The target is a polyketide cyclase from Neisseriales.

Target sequence: MQFEHIVLVNDPRVDSAPLTVAQLWRGLMRRAEDPMLFMEQLEGARVTERGQDWFRRELDFGHFTVADTVHVVHEKSLRFDTEASESHPGGSLTVAIETPAPGVLCVRFSYQTGLPEQPGQEGGDASDSYFVPWVKSAYRDTDVDAIRQIRALAAAGELG

Starting nanobody, numbered sequentially along the chain: QVKLEESGGGLVQAGGSLRLSCAASERNPHVLFQAWFRQAPGAEREFVAVIVPFLGKTYYADSVKGRFTISRDNAKVTVYLQMNNLKREDTAVYFCAVSIGLRPRRRRELRDYWGQGTQVTVSS

The two are predicted to dock like this:
Amino acid sequence: MQFEHIVLVNDPRVDSAPLTVAQLWRGLMRRAEDPMLFMEQLEGARVTERGQDWFRRELDFGHFTVADTVHVVHEKSLRFDTEASESHPGGSLTVAIETPAPGVLCVRFSYQTGLPEQPGQEGGDASDSYFVPWVKSAYRDTDVDAIRQIRALAAAGELG
Amino acid sequence: QVKLEESGGGLVQAGGSLRLSCAASERNPHVLFQAWFRQAPGAEREFVAVIVPFLGKTYYADSVKGRFTISRDNAKVTVYLQMNNLKREDTAVYFCAVSIGLRPRRRRELRDYWGQGTQVTVSS
């Protein structure tokens, strides 16, 4: 399953205190390095290994754990490569900061998941997954919530 | 094969509440998605709610939004549907469904499994 969407961070029509690229980046990095602040379903999280422009994480959901690798391009993008498991479809998420026009700041979320695009097309039975059309909404809502939380951190003076 | 067992259905007066439960078989399968669907007499099966555990997110049909809550037990793969402010239109057989990730060597395969259903009847 492959899709993308864009979340507007600064709306020049309504925002009186827009975020800078640096503030947005620090928020995105904080979400990546300390996801417990953003994801209430997590019972634990730790960074298991670091390189110069990447790190590995283990995320504990209680019943299961998920491992991913985060690839970092400073103030431009993060890519999360998630291992498939019995409890997670796996795939990648790219989170990219974009400035398409003066005063406009947004984040592009690009998903490449291990999920099939349609029921029954990837070797399953004819009754395969009625859930997939609804799951895209859940991914989008997660990303919208993340940006809302980053704005809240900035408003509280926690992003420098 | 995953076997699902619903419970908690019954007769309730309009405005009342019920809590449905769905338990998987003793072999605790690894589920990716968990949902409730319903089917009223003479109608097509309709979506009610879904939970995506690895995102910690829920999604609801417009007809039940604000009245129904889907949840799960993180220690076990048991899913619940709390139904509040029930209406006559909520009368249906309610089905628990799960989507299980099977891992062939190169591709994840999804399989959906359905319970046999539990009757919910809302009276005036």

All structures and binding effects described here come from computation, not from experiment.

## Variant 1: Y59D and R107S

The binder receives Y59D in CDR2 and R107S in CDR3, and predicted affinity decreases. No reliable binding mode emerges. Y59 lies against the target's helix at W134 and S137, whereas R107 has no stable contact. Losing the aromatic ring is a plausible cause, though neither replacement is tested alone.

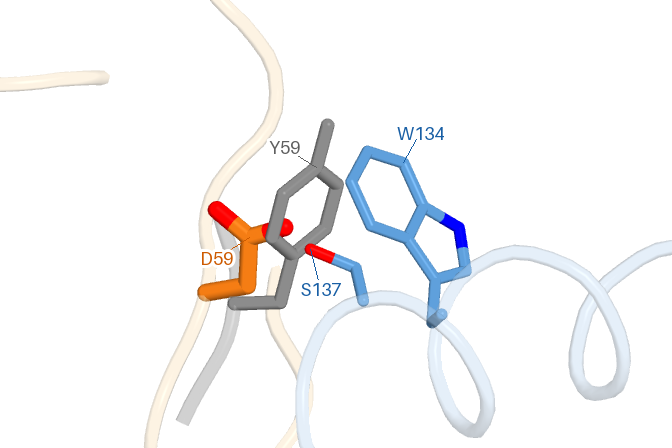
Y59D beside target W134 and S137, with the old side chain gray, the new one orange and target residues blue. Only one of the repeated predictions is pictured each time, with dashes for its possible hydrogen bonds; the text counts only contacts that most of the models share.

## Variant 2: N28V and R111Y

With N28V in CDR1 and R111Y in CDR3, predicted affinity is essentially unchanged. Position 28 has no lasting contact either way. The binder docks differently, trading R111's salt bridge to target D125 for a hydrogen bond from Y111 to the target's P100 backbone. The starting design remains the baseline.

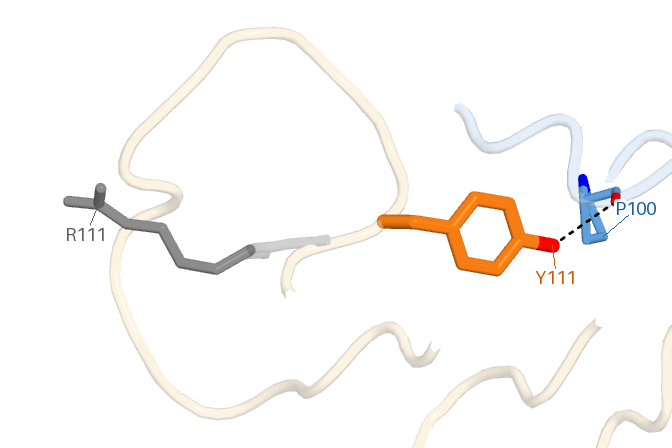
R111Y and target P100, with the old binder superimposed on the new pose.

## Variant 3: L110A

Shortening a CDR3 side chain through L110A lowers predicted affinity. Leucine rests on target L115, P116 and S129, and with alanine the binder cannot be placed with confidence. This baseline appears to depend on that nonpolar contact.

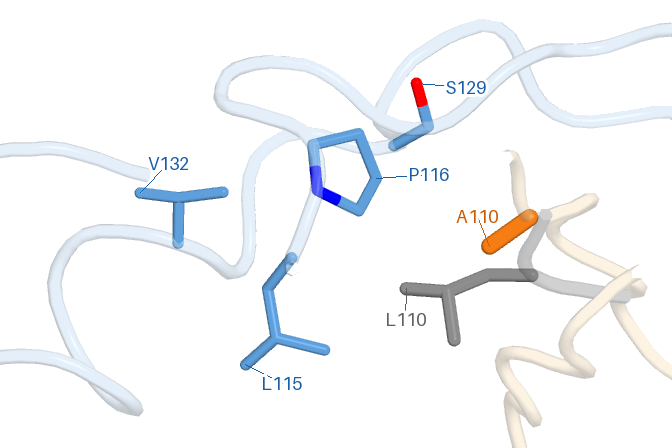
L110A with target L115, P116, S129 and V132.

## Variant 4: E109R and D112Q

E109R and D112Q, both in CDR3, leave predicted affinity about level. E109 touches target G124, while arginine only grazes E122. Glutamine gives up D112's hydrogen bond to the target's Y130 backbone and merely brushes F131. Binder F54 gains contact with target F61, perhaps compensating. Neither replacement is kept.

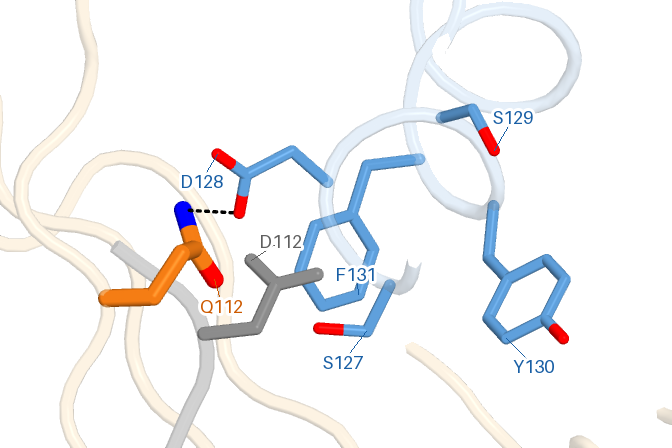
D112Q beside the target segment from S127 to F131.

## Variant 5: V31Y

After V31Y in CDR1, predicted affinity is higher. Valine scarcely reaches target E86, and tyrosine has no stable contact, so direct packing does not explain the gain. The effect may be indirect, since binder N74 acquires a backbone hydrogen bond to target H63. This variant becomes the baseline.

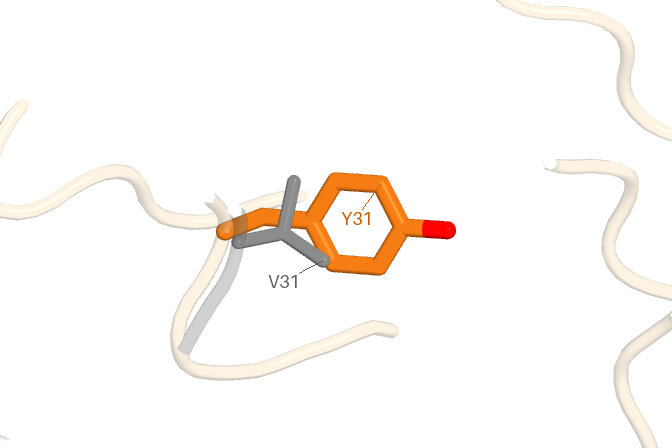
V31Y, with no target residue near enough to be drawn.

## Variant 6: L55Y and A97V

Combining L55Y in CDR2 with A97V in CDR3 gives lower predicted affinity. Tyrosine shifts from leucine's target partners, A138 and Y139, to Y139 and T142. Valine loses alanine's contact with F131. Binder Y59 gains hydrogen bonds, but H30 and F54 each lose a contact. Either larger side chain may fit poorly against the helix, and both are dropped.

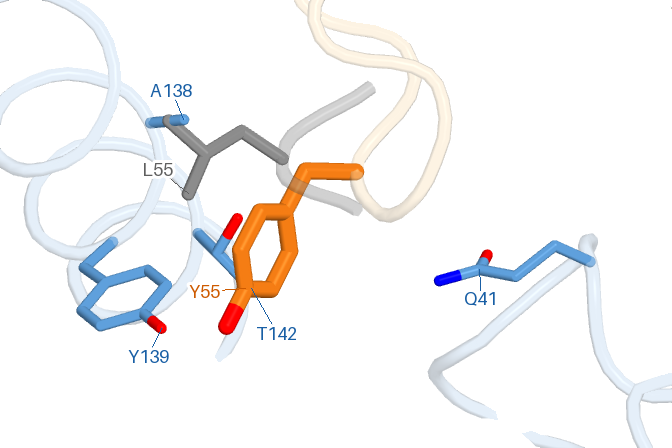
L55Y with target Q41, A138, Y139 and T142, the old binder overlaid on the new pose.

## Variant 7: F54G and T58Y

When CDR2 takes F54G and T58Y, predicted affinity decreases sharply. No dependable pose is found. F54 sits among target F64, H88, P89 and Y139, while T58 has no regular partner. Glycine would leave that largely aromatic site empty, which is the likelier cause, although T58Y may contribute.

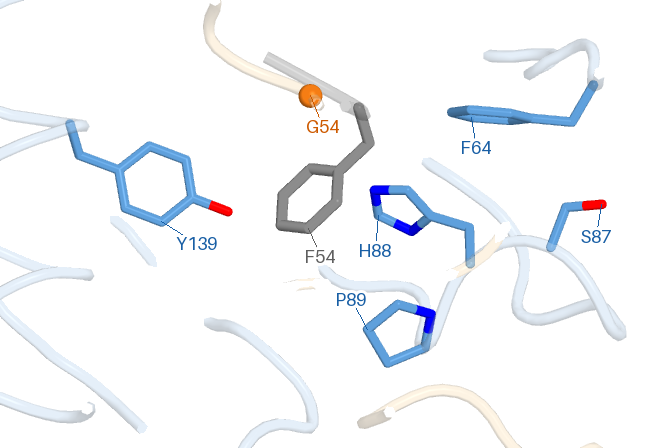
F54G among target F64, S87, H88, P89 and Y139.

## Variant 8: R108Y

R108Y in CDR3 makes little difference to predicted affinity. Arginine contacts target P89. Tyrosine also covers S87, H88 and L115 and hydrogen-bonds to the S87 backbone. However, binder L110 loses target P116 and binder W114 loses target Y130, possibly cancelling the benefit. The baseline still carries only V31Y.

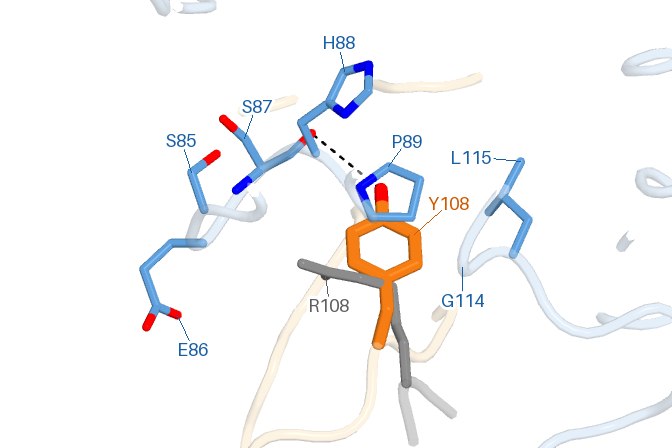
R108Y beside target S85 to P89, G114 and L115.

## Variant 9: F54E and R108Y

Pairing F54E in CDR2 with R108Y in CDR3 increases predicted affinity. Like phenylalanine, glutamate touches target F64. It also reaches F61 and hydrogen-bonds to H88 and, through its backbone, to Q41. Y108 lies against target P89, G114 and L115.

Because R108Y alone is neutral, the gain points to F54E, at least alongside Y108. Glutamate probably suits the site because its methylene groups pack against rings while its carboxylate accepts hydrogen bonds. Both replacements enter the baseline.

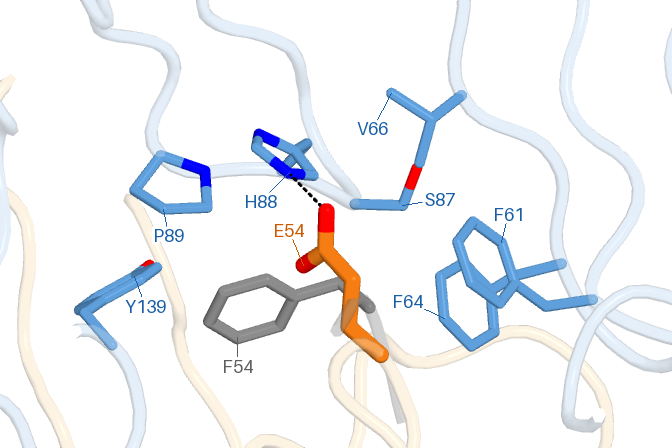
F54E with target F61, F64, H88, P89 and Y139.

## Variant 10: L32F and L110F

Predicted affinity holds roughly steady with L32F in CDR1 and L110F in CDR3. F32 meets target P89 and L115, where leucine only skims L115. F110 keeps target P116 and adds L115, but loses S129 and a backbone hydrogen bond to S127. The rings seem to exchange contacts without net benefit, and neither is adopted.

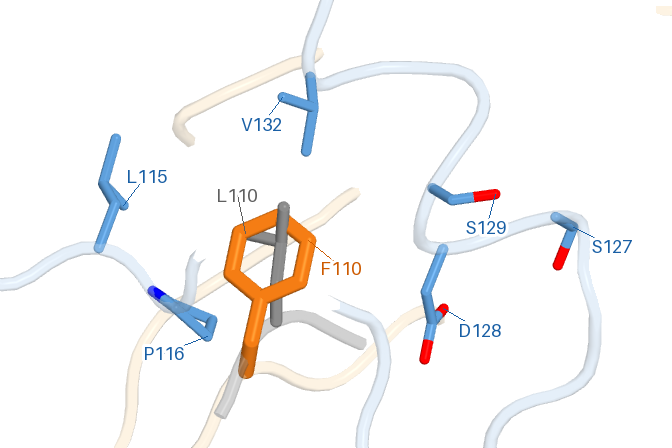
L110F near target L115, P116, S127 and S129.

## Variant 11: L110A

On the present baseline, L110A in CDR3 leaves predicted affinity much the same. Alanine loses leucine's contacts with target P116, S127 and S129, while binder V52 and K57 gain target A138. The contrast with variant 3 suggests that the intervening replacements make the interface less reliant on this leucine. L110 stays in the baseline.

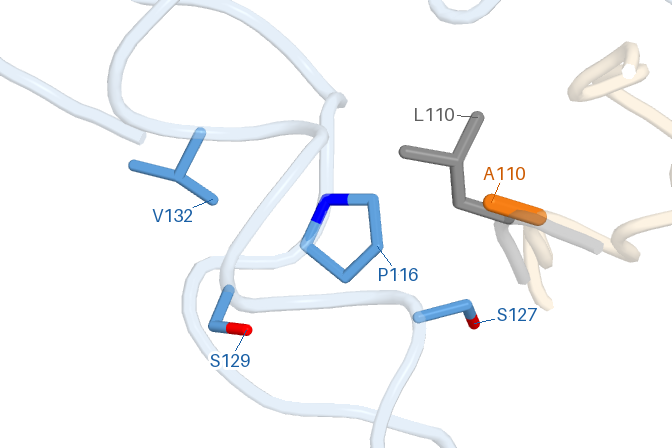
L110A with target P116, S127, S129 and V132.

## Variant 12: G101F and R107Q

The CDR3 replacements G101F and R107Q produce no clear change in predicted affinity. Unlike glycine, F101 reaches target P89 and L115, but binder Y108 loses L115, so the rings may compete for one surface. Glutamine forfeits R107's salt bridge to target D125 and its hydrogen bond to the G123 backbone. The baseline stands.

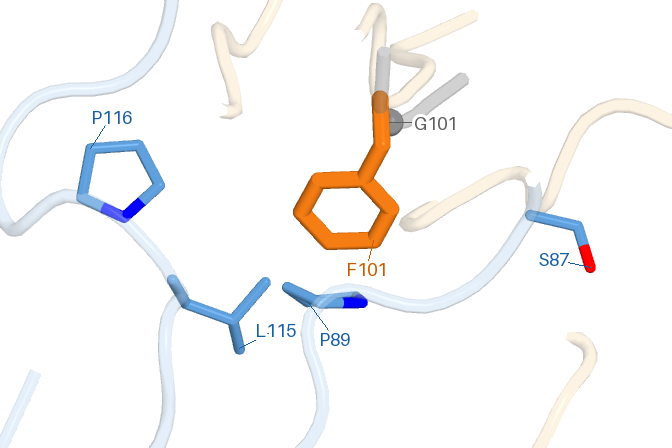
G101F near target S87, P89, L115 and P116.

## Variant 13: S99K and L110G

With S99K and L110G in CDR3, predicted affinity is much lower. Lysine keeps target F131 but swaps serine's hydrogen bond to S129 for a salt bridge to D128. Glycine loses leucine's packing. The pose shifts, pulling binder Y108 off target P89 and L115 and bringing binder D112 near the like-charged D128. Since this baseline tolerates A110, lysine's bulk or glycine's flexibility may matter more than the missing leucine.

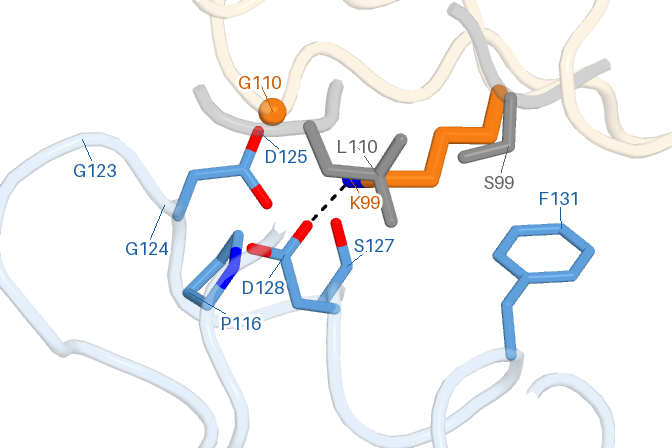
S99K and L110G with target P116, S127, D128 and F131.

## Variant 14: D112E

Lengthening a CDR3 acid through D112E barely moves predicted affinity. Glutamate preserves the hydrogen bond to target S129 and the contact with F131, but not the bond to the Y130 backbone. That bond appears dispensable, as in variant 4. The baseline keeps aspartate.

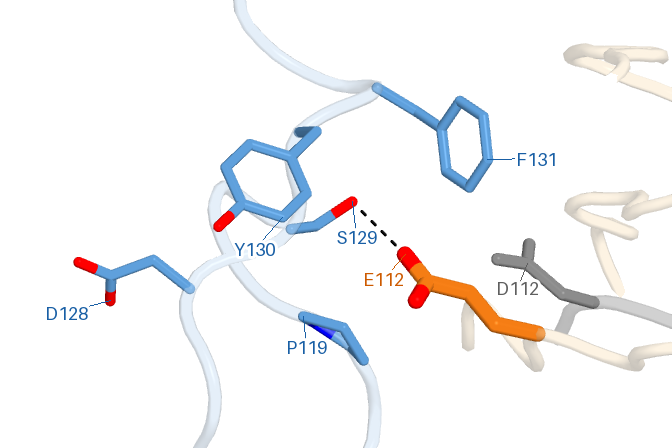
D112E beside target D128, S129, Y130 and F131.

## Variant 15: E54P and R103G

E54P in CDR2 and R103G in CDR3 bring a large decrease in predicted affinity. The binder's placement becomes uncertain. R103 only skirts target A84, S85 and P89, whereas E54 hydrogen-bonds to Q41 and H88. Proline lacks both a carboxylate and a backbone NH, and it constrains the loop. It is the stronger suspect, though the two effects are not separated.

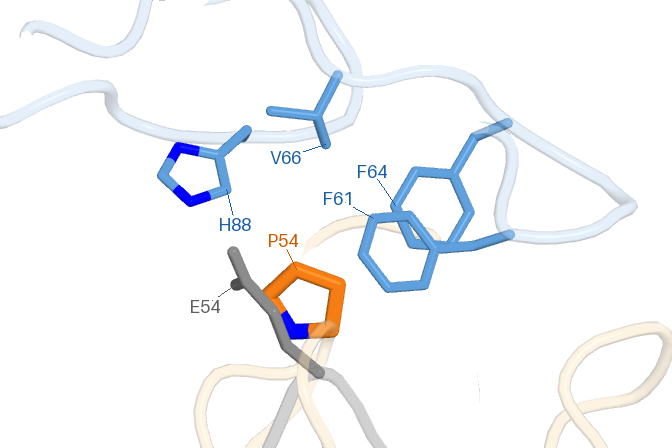
E54P with target F61, F64, V66 and H88.

## Variant 16: H30F and F33L

CDR1 receives H30F and F33L, and predicted affinity increases greatly. H30 touches target F64, S87 and H88 and hydrogen-bonds to the S87 backbone. F30 instead covers H88, P89 and L115, a largely nonpolar patch suited to a phenyl ring.

L33 keeps target F131 and V135 but releases W134, which binder F37 picks up. Binder L32 gains target M1 and V135, although a few other helix contacts are lost. Better hydrophobic fit is a reasonable inference, with the credit belonging to the pair. Both join the baseline.

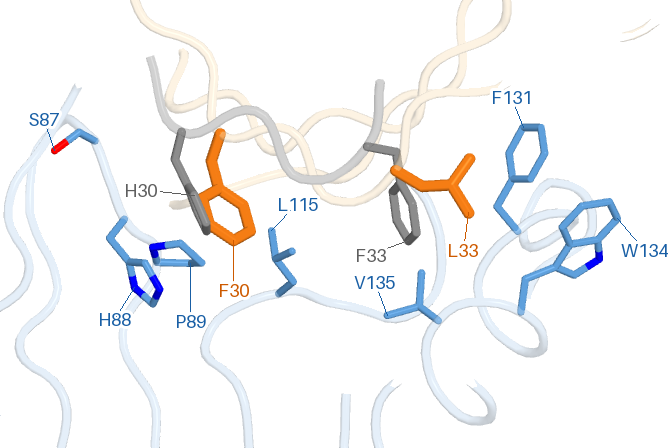
H30F and F33L with target H88, P89, L115, F131, W134 and V135.

## Variant 17: F30W

Enlarging the CDR1 ring through F30W lowers predicted affinity. Tryptophan retains target H88, P89 and L115 and adds F64 and S87. However, binder L32, L33 and F37 lose target M1, V135 and W134, respectively. The larger ring may displace its neighbours, and F30 is retained.

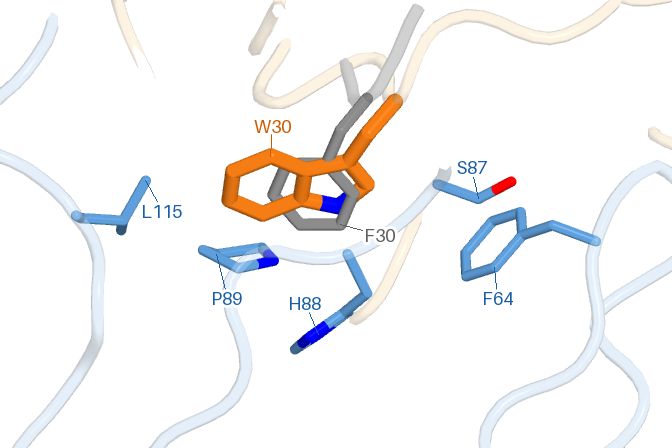
F30W with target F64, S87, H88, P89 and L115.

## What the target asks of a binder

The best design is variant 16, which carries H30F, V31Y, F33L, F54E and R108Y. Its predicted affinity is far higher than that of the starting design, and its interface is modelled with confidence.

Final sequence: QVKLEESGGGLVQAGGSLRLSCAASERNPFYLLQAWFRQAPGAEREFVAVIVPELGKTYYADSVKGRFTISRDNAKVTVYLQMNNLKREDTAVYFCAVSIGLRPRRRYELRDYWGQGTQVTVSS

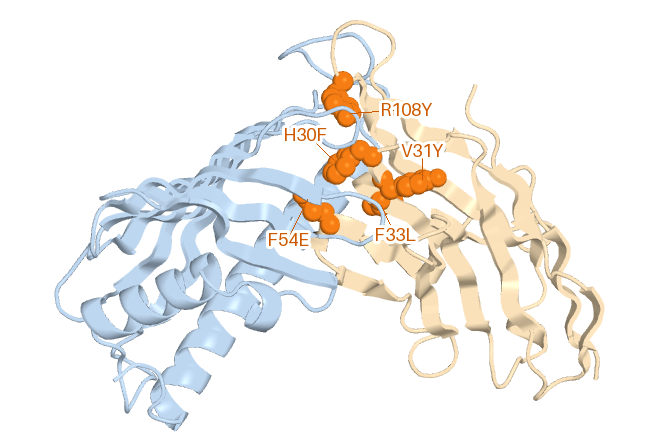
The final complex, with the target pale blue, the binder pale orange and side chains that differ from the start as orange spheres.

The predictions favor nonpolar coverage of two target surfaces. The helix face bearing F131, W134, V135 and A138 takes binder L32, L33, F37, F47, V50, V52 and L55, with small A97 and S99 against F131. The loop patch of H88, P89 and L115 takes the rings of binder F30 and Y108.

Polar contacts lie alongside this packing. Binder E54 hydrogen-bonds to target Q41, H88 and Y139, Y59 bonds to D141, and K57 pairs with D145. Y108 also bonds to the target's backbone from S85 to H88. Tyrosine is favored at binder position 31, apparently indirectly.

The predictions disfavor tryptophan at binder position 30 and, in the earliest background, alanine at 110. They also disfavor the pairs containing glycine or proline at 54, aspartate at 59, larger residues at 55 and 97, or lysine at 99 with glycine at 110. A side chain's extra contacts seem to help only when the rest of the interface stays well seated.